User: My target is an intestinal-like fatty acid-binding protein from sea stars (Asteroidea): MPANFSGKWVSGASEGWDKFLGKFGVPVEKFPADIVVTEEIAQSGDAINIKTSNNKDDKVKQVTINVGQNFKDTIGGGKELEFTTAWQGDKLVMTGIDGKGSVTRELSGGNMLVTFTHEGVVAKSTYNKA

My starting binder is an antibody Fv: VH: QVQLVQSGAEVKKPGSSVKVSCKASGGSFNDYEVSWVRQAPGQGLEYLGWIIPAIGKTKYNEKFKGRVTITADKSTSTAYMELSSLRSEDTAVYYCARGGDSYSVSSLGLGYWGQGTMVTVSS VL: DVVMTQSPLSLPVTLGQPASISCRSSQSLVDEYGITSLYWFQQRPGQSPRRLIYKVSNRLSGVPDRFSGSGSGTDFTLKISRVEAEDVGVYYCMQSRDDTLTFGQGTKLEIK

This is the structural model for those sequences.
Amino acid sequence: MPANFSGKWVSGASEGWDKFLGKFGVPVEKFPADIVVTEEIAQSGDAINIKTSNNKDDKVKQVTINVGQNFKDTIGGGKELEFTTAWQGDKLVMTGIDGKGSVTRELSGGNMLVTFTHEGVVAKSTYNKA
Amino acid sequence: QVQLVQSGAEVKKPGSSVKVSCKASGGSFNDYEVSWVRQAPGQGLEYLGWIIPAIGKTKYNEKFKGRVTITADKSTSTAYMELSSLRSEDTAVYYCARGGDSYSVSSLGLGYWGQGTMVTVSS
Amino acid sequence: DVVMTQSPLSLPVTLGQPASISCRSSQSLVDEYGITSLYWFQQRPGQSPRRLIYKVSNRLSGVPDRFSGSGSGTDFTLKISRVEAEDVGVYYCMQSRDDTLTFGQGTKLEIK
Repeated sequence: MPANFSGKWVSGASEGWDKFLGKFGVPVEKFPADIVVTEEIAQSGDAINIKTSNNKDDKVKQVTINVGQNFKDTIGGGKELEFTTAWQGDKLVMTGIDGKGSVTRELSGGNMLVTFTHEGVVAKSTYNKA
Repeated sequence: QVQLVQSGAEVKKPGSSVKVSCKASGGSFNDYEVSWVRQAPGQGLEYLGWIIPAIGKTKYNEKFKGRVTITADKSTSTAYMELSSLRSEDTAVYYCARGGDSYSVSSLGLGYWGQGTMVTVSS
Repeated sequence: DVVMTQSPLSLPVTLGQPASISCRSSQSLVDEYGITSLYWFQQRPGQSPRRLIYKVSNRLSGVPDRFSGSGSGTDFTLKISRVEAEDVGVYYCMQSRDDTLTFGQGTKLEIK
């Protein structure tokens, strides 16, 4: 049984975002240190609907990941990327089709850990259940 | 650009059910809430519920819990609202509505509305 | 449930004059992130509702600039600076905080 990420998640500890955003030319001031990201996730089996918002503006992004199918998304300031998606145990693994990056999601200790990689640069965010 | 086209008017007897359809075109259907709102003659707008088609999650106005069922068919980009145990008070125009346009930034902001479906409940 | 209360419910206005519609919520509409999910809709006679204003004060494309929204917390206002004949209809405020939608009772704007 793969993980179920359903719930309202609020960002807490994070690391590596300044270097990661630099890889995409995104100014670090777009992610100020006091930004709080909320992900409201509704999951039904392999279908995962994610509504993402933040405390700095009124923008909401809503996407659906269908695990086992490719997923297109905008990461790091407007670049469109495409990923394969699969479960590896309880971990959701999204692998860039260009071979350059990945996004993983997993549950750990009642929290959700989201890890981004791109060309060797890693950014992580831990989300606490609200 | 999202367009919502609803099924035609219906005349129903008390105690029966009605199912209204809402076909979407011109945008992503599956990812955003499709909401249902009704308006009795001469009255204001009243929320019934919504569905996220991609996952089947619904939320209903508690006033209608047990009588309203909202479903979606992703292959045809069509949402449905079924209201059972009809009463004369259920006579209304039923609208589907959706948010989630790229500049609305709110999935429940209801930026797109169908043309409405008149449902008349009479003996 | 959040109750939305509009006033006035009937608003006769002389052509070319300003109009102002009040909407009050029973609870603050500001979420923990500072976002206020308050919307204004116009319903012309015989038509579906049309969104005019999202998130308190943001005018949609194609909405005349004589329409403006303001307010905060629990008190909100829609203003029309110079009423035109095409503005006849019913105006609704709506909130969508906590994924539950609630409309005000509506304000019927008429030319007198």

How does it sit on the target?

Advisor: The prediction finds no reliable placement for it. Every structure here, and every gain, loss or tie, is a computed estimate rather than a measurement. Numbering runs sequentially along each chain, and binder residues are marked VH or VL.

User: What does VH K57V do?

Advisor: VH K57 is in CDR-H2, with no contacts to assign while the pose is unsettled. Predicted affinity rises, making this the best design so far. The Fv now has a defined pose, in which the valine just grazes target S44. So little contact suggests that the benefit comes from removing a long, charged side chain.

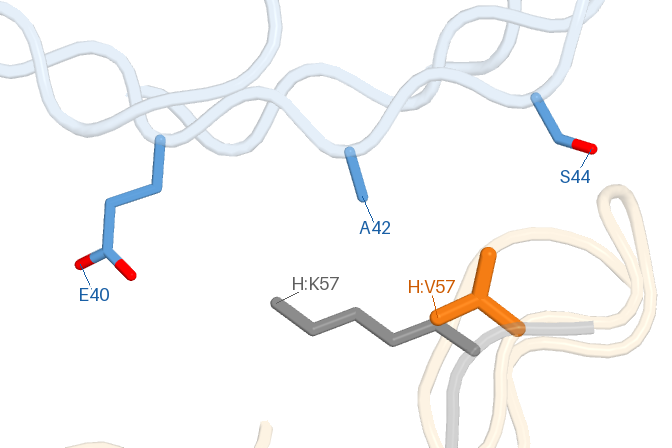
VH K57V is shown with target E40, A42 and S44, with the old side chain gray, the new one orange and target residues blue. Throughout, dashed lines are the polar contacts of just the one model drawn; only those that persist from model to model count as bonds in the text.

User: Keeping that valine, what about VH I55W?

Advisor: VH I55, also in CDR-H2, rests against target A42, A47 and N49. The variant scores far below the best design so far and loses its defined pose. The two target alanines probably form a close-fitting patch that cannot accommodate an indole ring.

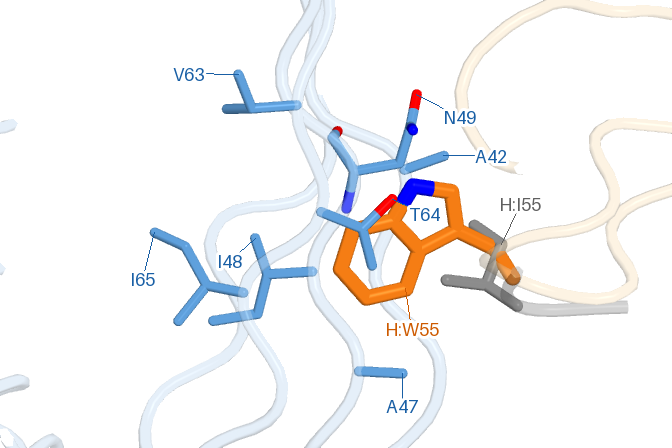
VH I55W is laid onto the earlier pose, with target A42, A47, I48, N49, V63, T64 and I65.

User: And VH Y32H + VH A54N + VL Y54N?

Advisor: VH Y32 in CDR-H1 leans on target Q62, VH A54 in CDR-H2 meets target T64, and the framework residue VL Y54 lies against target D58 and hydrogen-bonds to it. Predicted affinity falls sharply, and no dependable pose remains. Three packing side chains become more polar at once, so the loss cannot be assigned to any one.

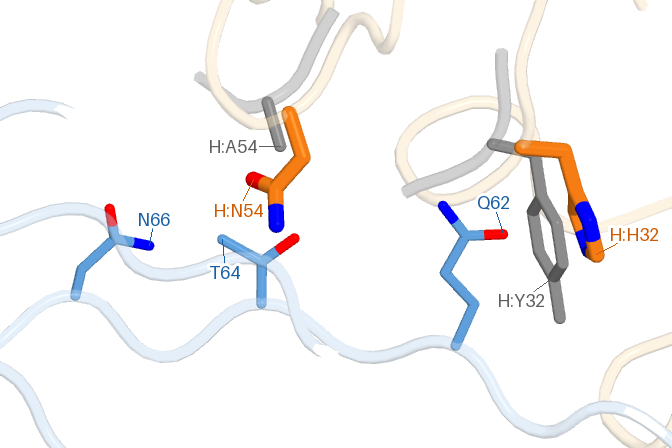
VH A54N and VH Y32H are laid onto the earlier pose, with target Q62, T64 and N66.

User: How does VH E33R + VL Y54F + VL K55R fare?

Advisor: VH E33 in CDR-H1 forms a salt bridge with target K51 and a hydrogen bond with target Q62. VL Y54 and its CDR-L2 neighbor VL K55 both touch target D58. The combination is predicted to diminish binding greatly, leaving the placement uncertain. Reversing the charge facing target K51 is a plausible cause, though the other swaps, including the lost tyrosine hydroxyl, may contribute.

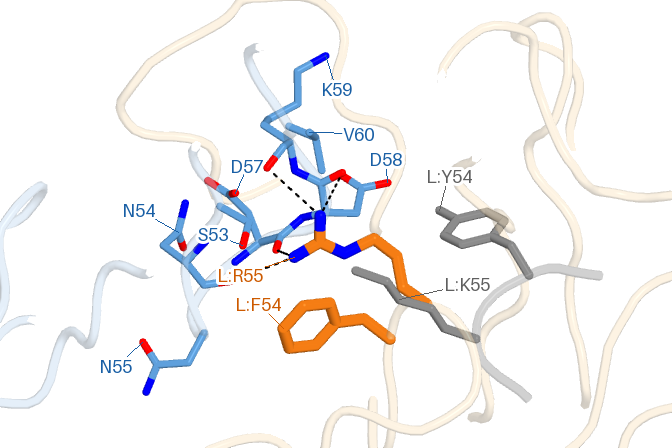
VL K55R and VL Y54F are shown with target residues including D57, D58, K59 and V60.

User: What happens with VH I52F?

Advisor: VH I52 in CDR-H2 sits against target N49. This variant scores far below the best design so far, with no trustworthy pose. Phenylalanine is still hydrophobic, so the trouble is probably the size and shape of its ring against the target strand.

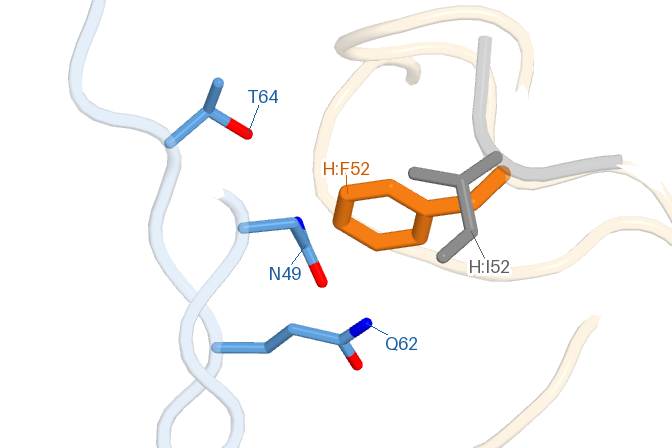
VH I52F is laid onto the earlier pose, with target N49, Q62 and T64.

User: What about VH A54K?

Advisor: The alanine's methyl group touches target T64. With lysine, predicted affinity falls steeply and the Fv no longer settles into a clear position. A long, charged chain likely has too little room at such a close approach.

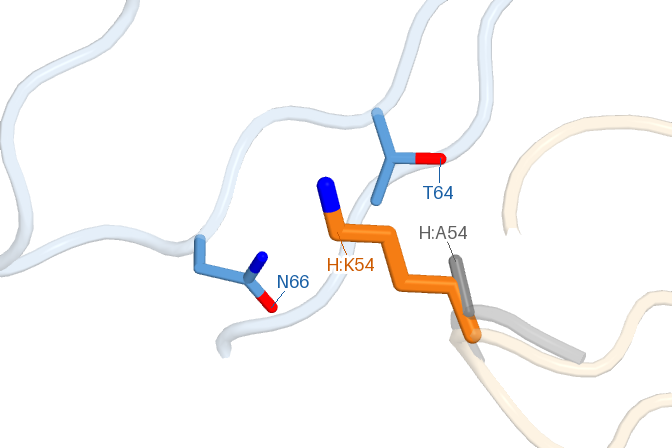
VH A54K is shown with target T64 and N66.

User: And VH D31Q?

Advisor: VH D31 in CDR-H1 makes backbone hydrogen bonds to target N49 and Q62, hydrogen-bonds to target T64 and touches target V63. The swap is predicted to diminish binding severely, and the pose becomes unreliable. Glutamine is both longer and uncharged, and either difference might upset this polar network.

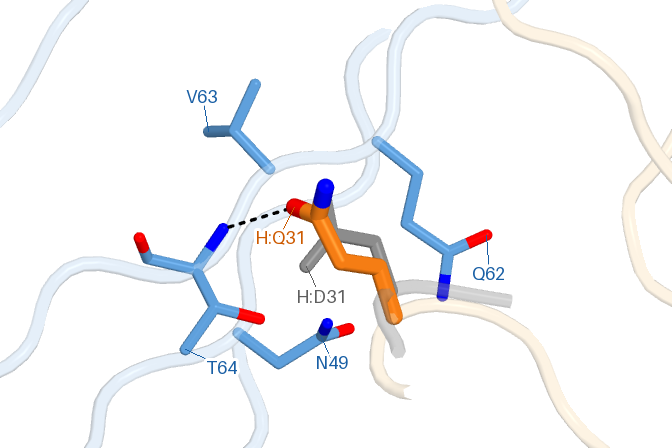
VH D31Q is shown with target N49, Q62, V63 and T64.

User: What comes of VH I52F + VH Y103R + VL T36S?

Advisor: VH I52 contacts target N49. VH Y103 in CDR-H3 lies against target K59 and pairs backbone to backbone with target V60, while VL T36 in CDR-L1 has no lasting contact. The variant scores far below the best design so far and cannot be placed with confidence. VH I52F did the same alone, so this says little about the other two swaps.

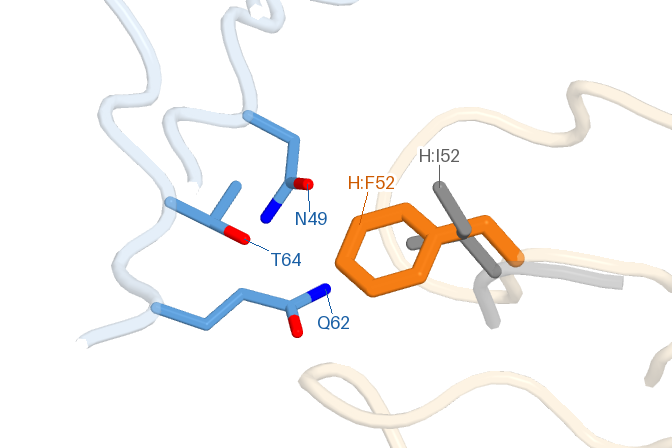
VH I52F is shown with target N49, Q62 and T64.

User: What does VH S107V do?

Advisor: VH S107 in CDR-H3 hydrogen-bonds to target K51 and Q62. The swap is predicted to boost binding and joins VH K57V in the best design so far. The valine itself makes no persistent contact, but its surroundings change. VH D101 takes over the backbone bond to target V60 from VH Y103, which now touches and hydrogen-bonds to target S53. A close approach of two negative charges, VL D99 in CDR-L3 and target E40, also disappears. The gain probably comes from these indirect shifts.

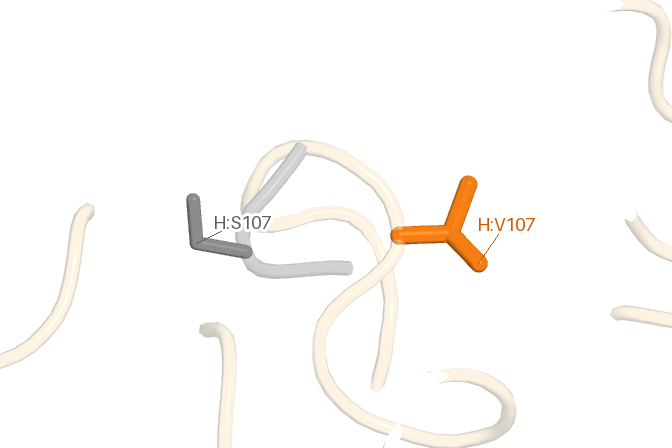
VH S107V is shown with the old binder laid onto the new pose and no target residue near enough to draw.

User: From there, what about VH S106D?

Advisor: VH S106 in CDR-H3 rests on target V60. Predicted affinity falls a long way. The aspartate finds no steady partner, and the recent contacts from VH D101 to target V60 and from VH Y103 to target S53 vanish. A charge beside a hydrophobic valine may push the loop out of that arrangement.

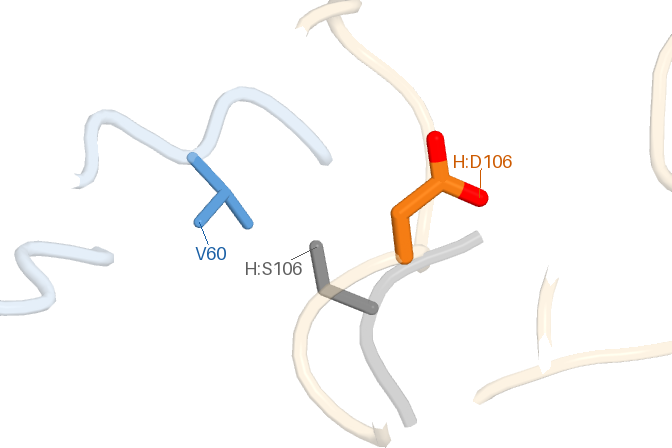
VH S106D is shown with target V60.

User: How about VH T58P + VH Y103R + VH V107S?

Advisor: VH T58 in CDR-H2 and VH V107 have no regular target contact. VH Y103 touches target S53, D58 and V60, with a hydrogen bond to the first and a backbone pairing with the second. The variant scores above the best design so far and replaces it.

VH P58 stays out of contact, VH R103 only brushes target D58, and the restored VH S107 makes a backbone hydrogen bond to target K51. VH I55 now also reaches target I48, while VH D101 and VH S106 let go of target V60. Proline may stiffen CDR-H2 in a useful shape, and arginine may suit the nearby acidic residue, but the three effects cannot be separated.

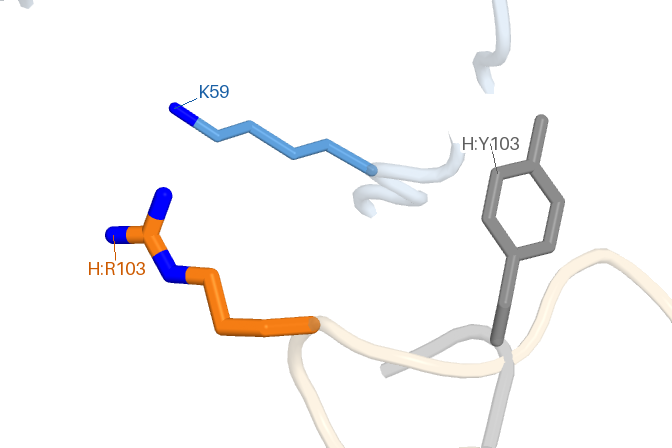
VH Y103R is shown near target K59, with the old binder laid onto the new pose.

User: With those carried forward, what does VH R103L + VH S104V + VL E32S do?

Advisor: VH R103 skims target D58, its CDR-H3 neighbor VH S104 has no stable contact, and VL E32 in CDR-L1 just reaches target A130. Predicted affinity falls. The leucine still grazes target D58, the valine lightly meets target V60, and the serine has no steady partner. Removing two charges might matter, but these faint contacts do not explain the drop.

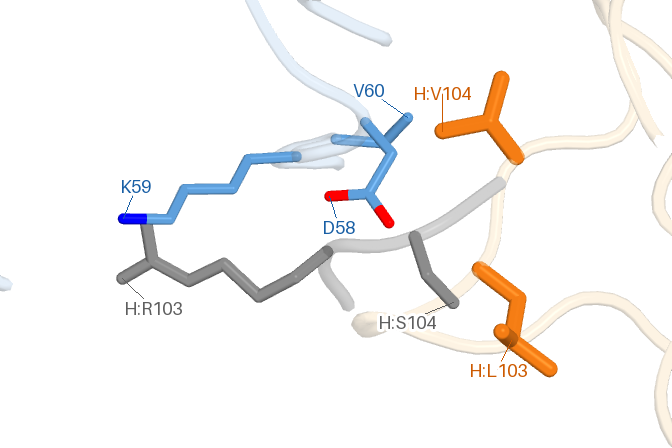
VH R103L and VH S104V are shown with target D58, K59 and V60, with the old binder laid onto the new pose.

User: And VH D31Q + VH I52L + VH I55M?

Advisor: VH D31 bonds to target N49, Q62 and T64, VH I52 touches target N49, and VH I55 covers target A42, A47, I48 and N49. Together the swaps are predicted to diminish binding greatly, and no clear pose survives. VH D31Q was very damaging alone and could account for this, so the two conservative hydrophobic swaps cannot be judged.

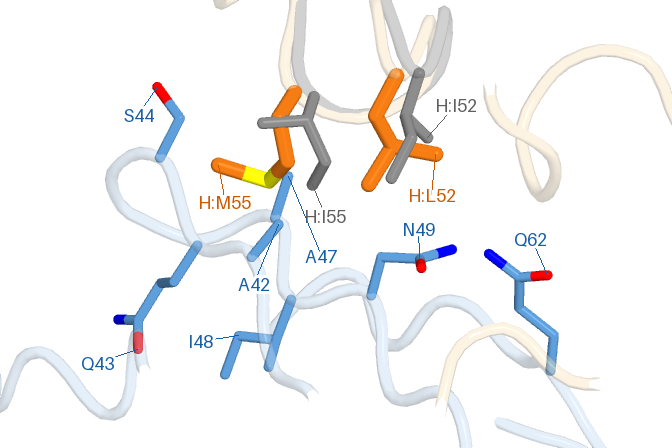
VH I55M and VH I52L are laid onto the earlier pose, with target residues including A42, A47, I48, N49 and Q62.

User: What about VH I55K?

Advisor: The isoleucine lies on that same largely nonpolar patch around target A42 and A47. Lysine scores far below the best design so far, and the placement becomes uncertain. Burying a charge there is probably costly. Taken with the tryptophan result, this suggests the patch prefers a hydrophobic side chain of moderate size.

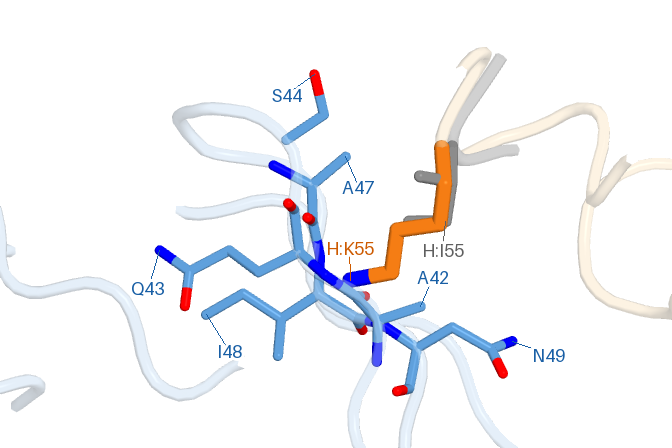
VH I55K is laid onto the earlier pose, with target A42, Q43, S44, A47, I48 and N49.

User: What does VH S28T do?

Advisor: VH S28 in CDR-H1 has no consistent contact with the target. Predicted affinity is essentially unchanged, and the swap is not kept. Threonine makes no steady contact either, so its extra methyl group presumably lies outside the interface.

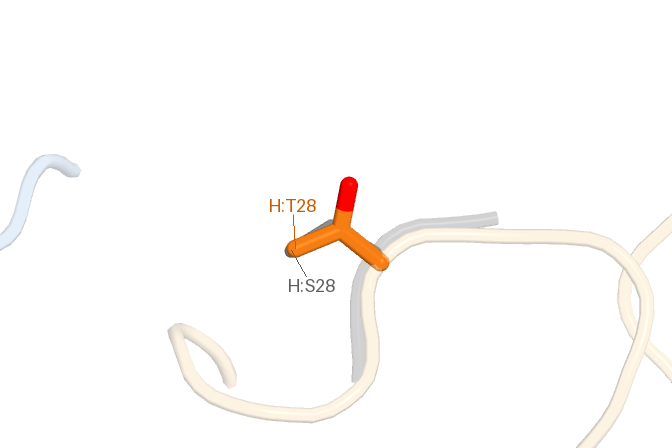
VH S28T is shown with no target residue near enough to draw.

User: And VH D31N?

Advisor: The aspartate makes backbone hydrogen bonds to target N49 and Q62 and another hydrogen bond to target T64. Predicted affinity falls sharply. Asparagine keeps all these bonds, so the contacts do not explain the loss. Since both glutamine and asparagine fare badly, the negative charge itself may matter.

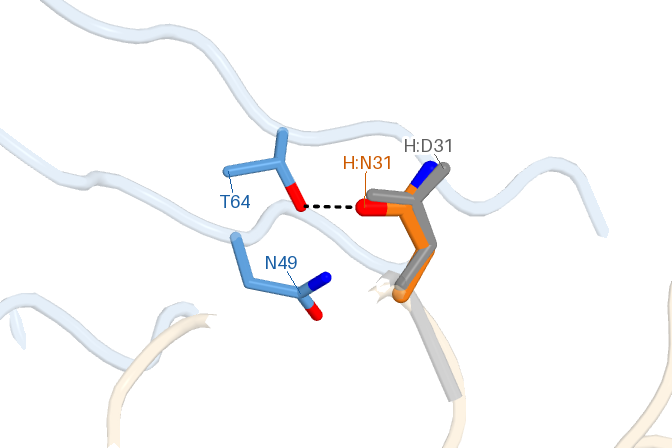
VH D31N is shown with target N49 and T64.

User: What happens with VL Y54H?

Advisor: This framework tyrosine lies against target D58. The variant scores about level with the best design so far, so tyrosine stays. Histidine makes only glancing contact with target D58, which suggests that close packing here adds little.

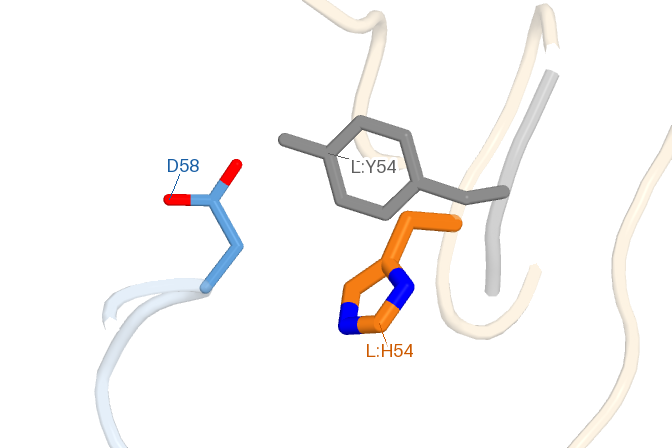
VL Y54H is shown with target D58.

User: Which design is best overall?

Advisor: It is the starting Fv with VH K57V + VH T58P + VH Y103R, with VH position 107 back at serine. It scores far above the start, and its predicted interface is moderately confident.

Its sequence is: VH: QVQLVQSGAEVKKPGSSVKVSCKASGGSFNDYEVSWVRQAPGQGLEYLGWIIPAIGVPKYNEKFKGRVTITADKSTSTAYMELSSLRSEDTAVYYCARGGDSRSVSSLGLGYWGQGTMVTVSS VL: DVVMTQSPLSLPVTLGQPASISCRSSQSLVDEYGITSLYWFQQRPGQSPRRLIYKVSNRLSGVPDRFSGSGSGTDFTLKISRVEAEDVGVYYCMQSRDDTLTFGQGTKLEIK

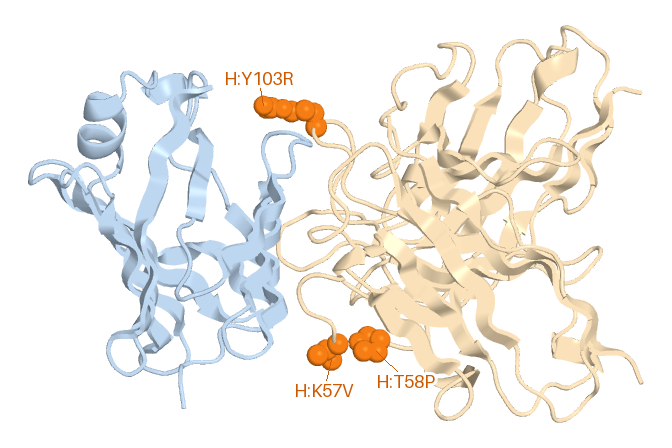
The whole final complex is shown with the target pale blue, the binder pale orange and side chains that differ from the start as orange spheres.

User: What does this target want from a binder?

Advisor: The predictions favor an interface carried by CDR-H1 and CDR-H2 against the target's strands. In CDR-H1, they favor aspartate at VH 31, bonding to target N49, Q62 and T64. VH Y32 on target Q62 and acidic VH E33 opposite target K51 also look worth keeping, though they were changed only in combinations. In CDR-H2, they favor compact nonpolar side chains: isoleucine at VH 52 on target N49, alanine at VH 54 on target T64, isoleucine at VH 55 on the patch around target A42 and A47, and valine over lysine at VH 57.

Proline at VH 58, arginine at VH 103 and serine at VH 107 are supported only as a set. VL D31 adds a salt bridge to target K8, and VL Y33 rests on target V10 and V36, but neither was varied. Nor was VL D99, which ends up near the like charge of target E40.

The predictions disfavor aromatic bulk at VH 52 or 55, lysine at VH 54 or 55, a neutral amide at VH 31 and aspartate at VH 106.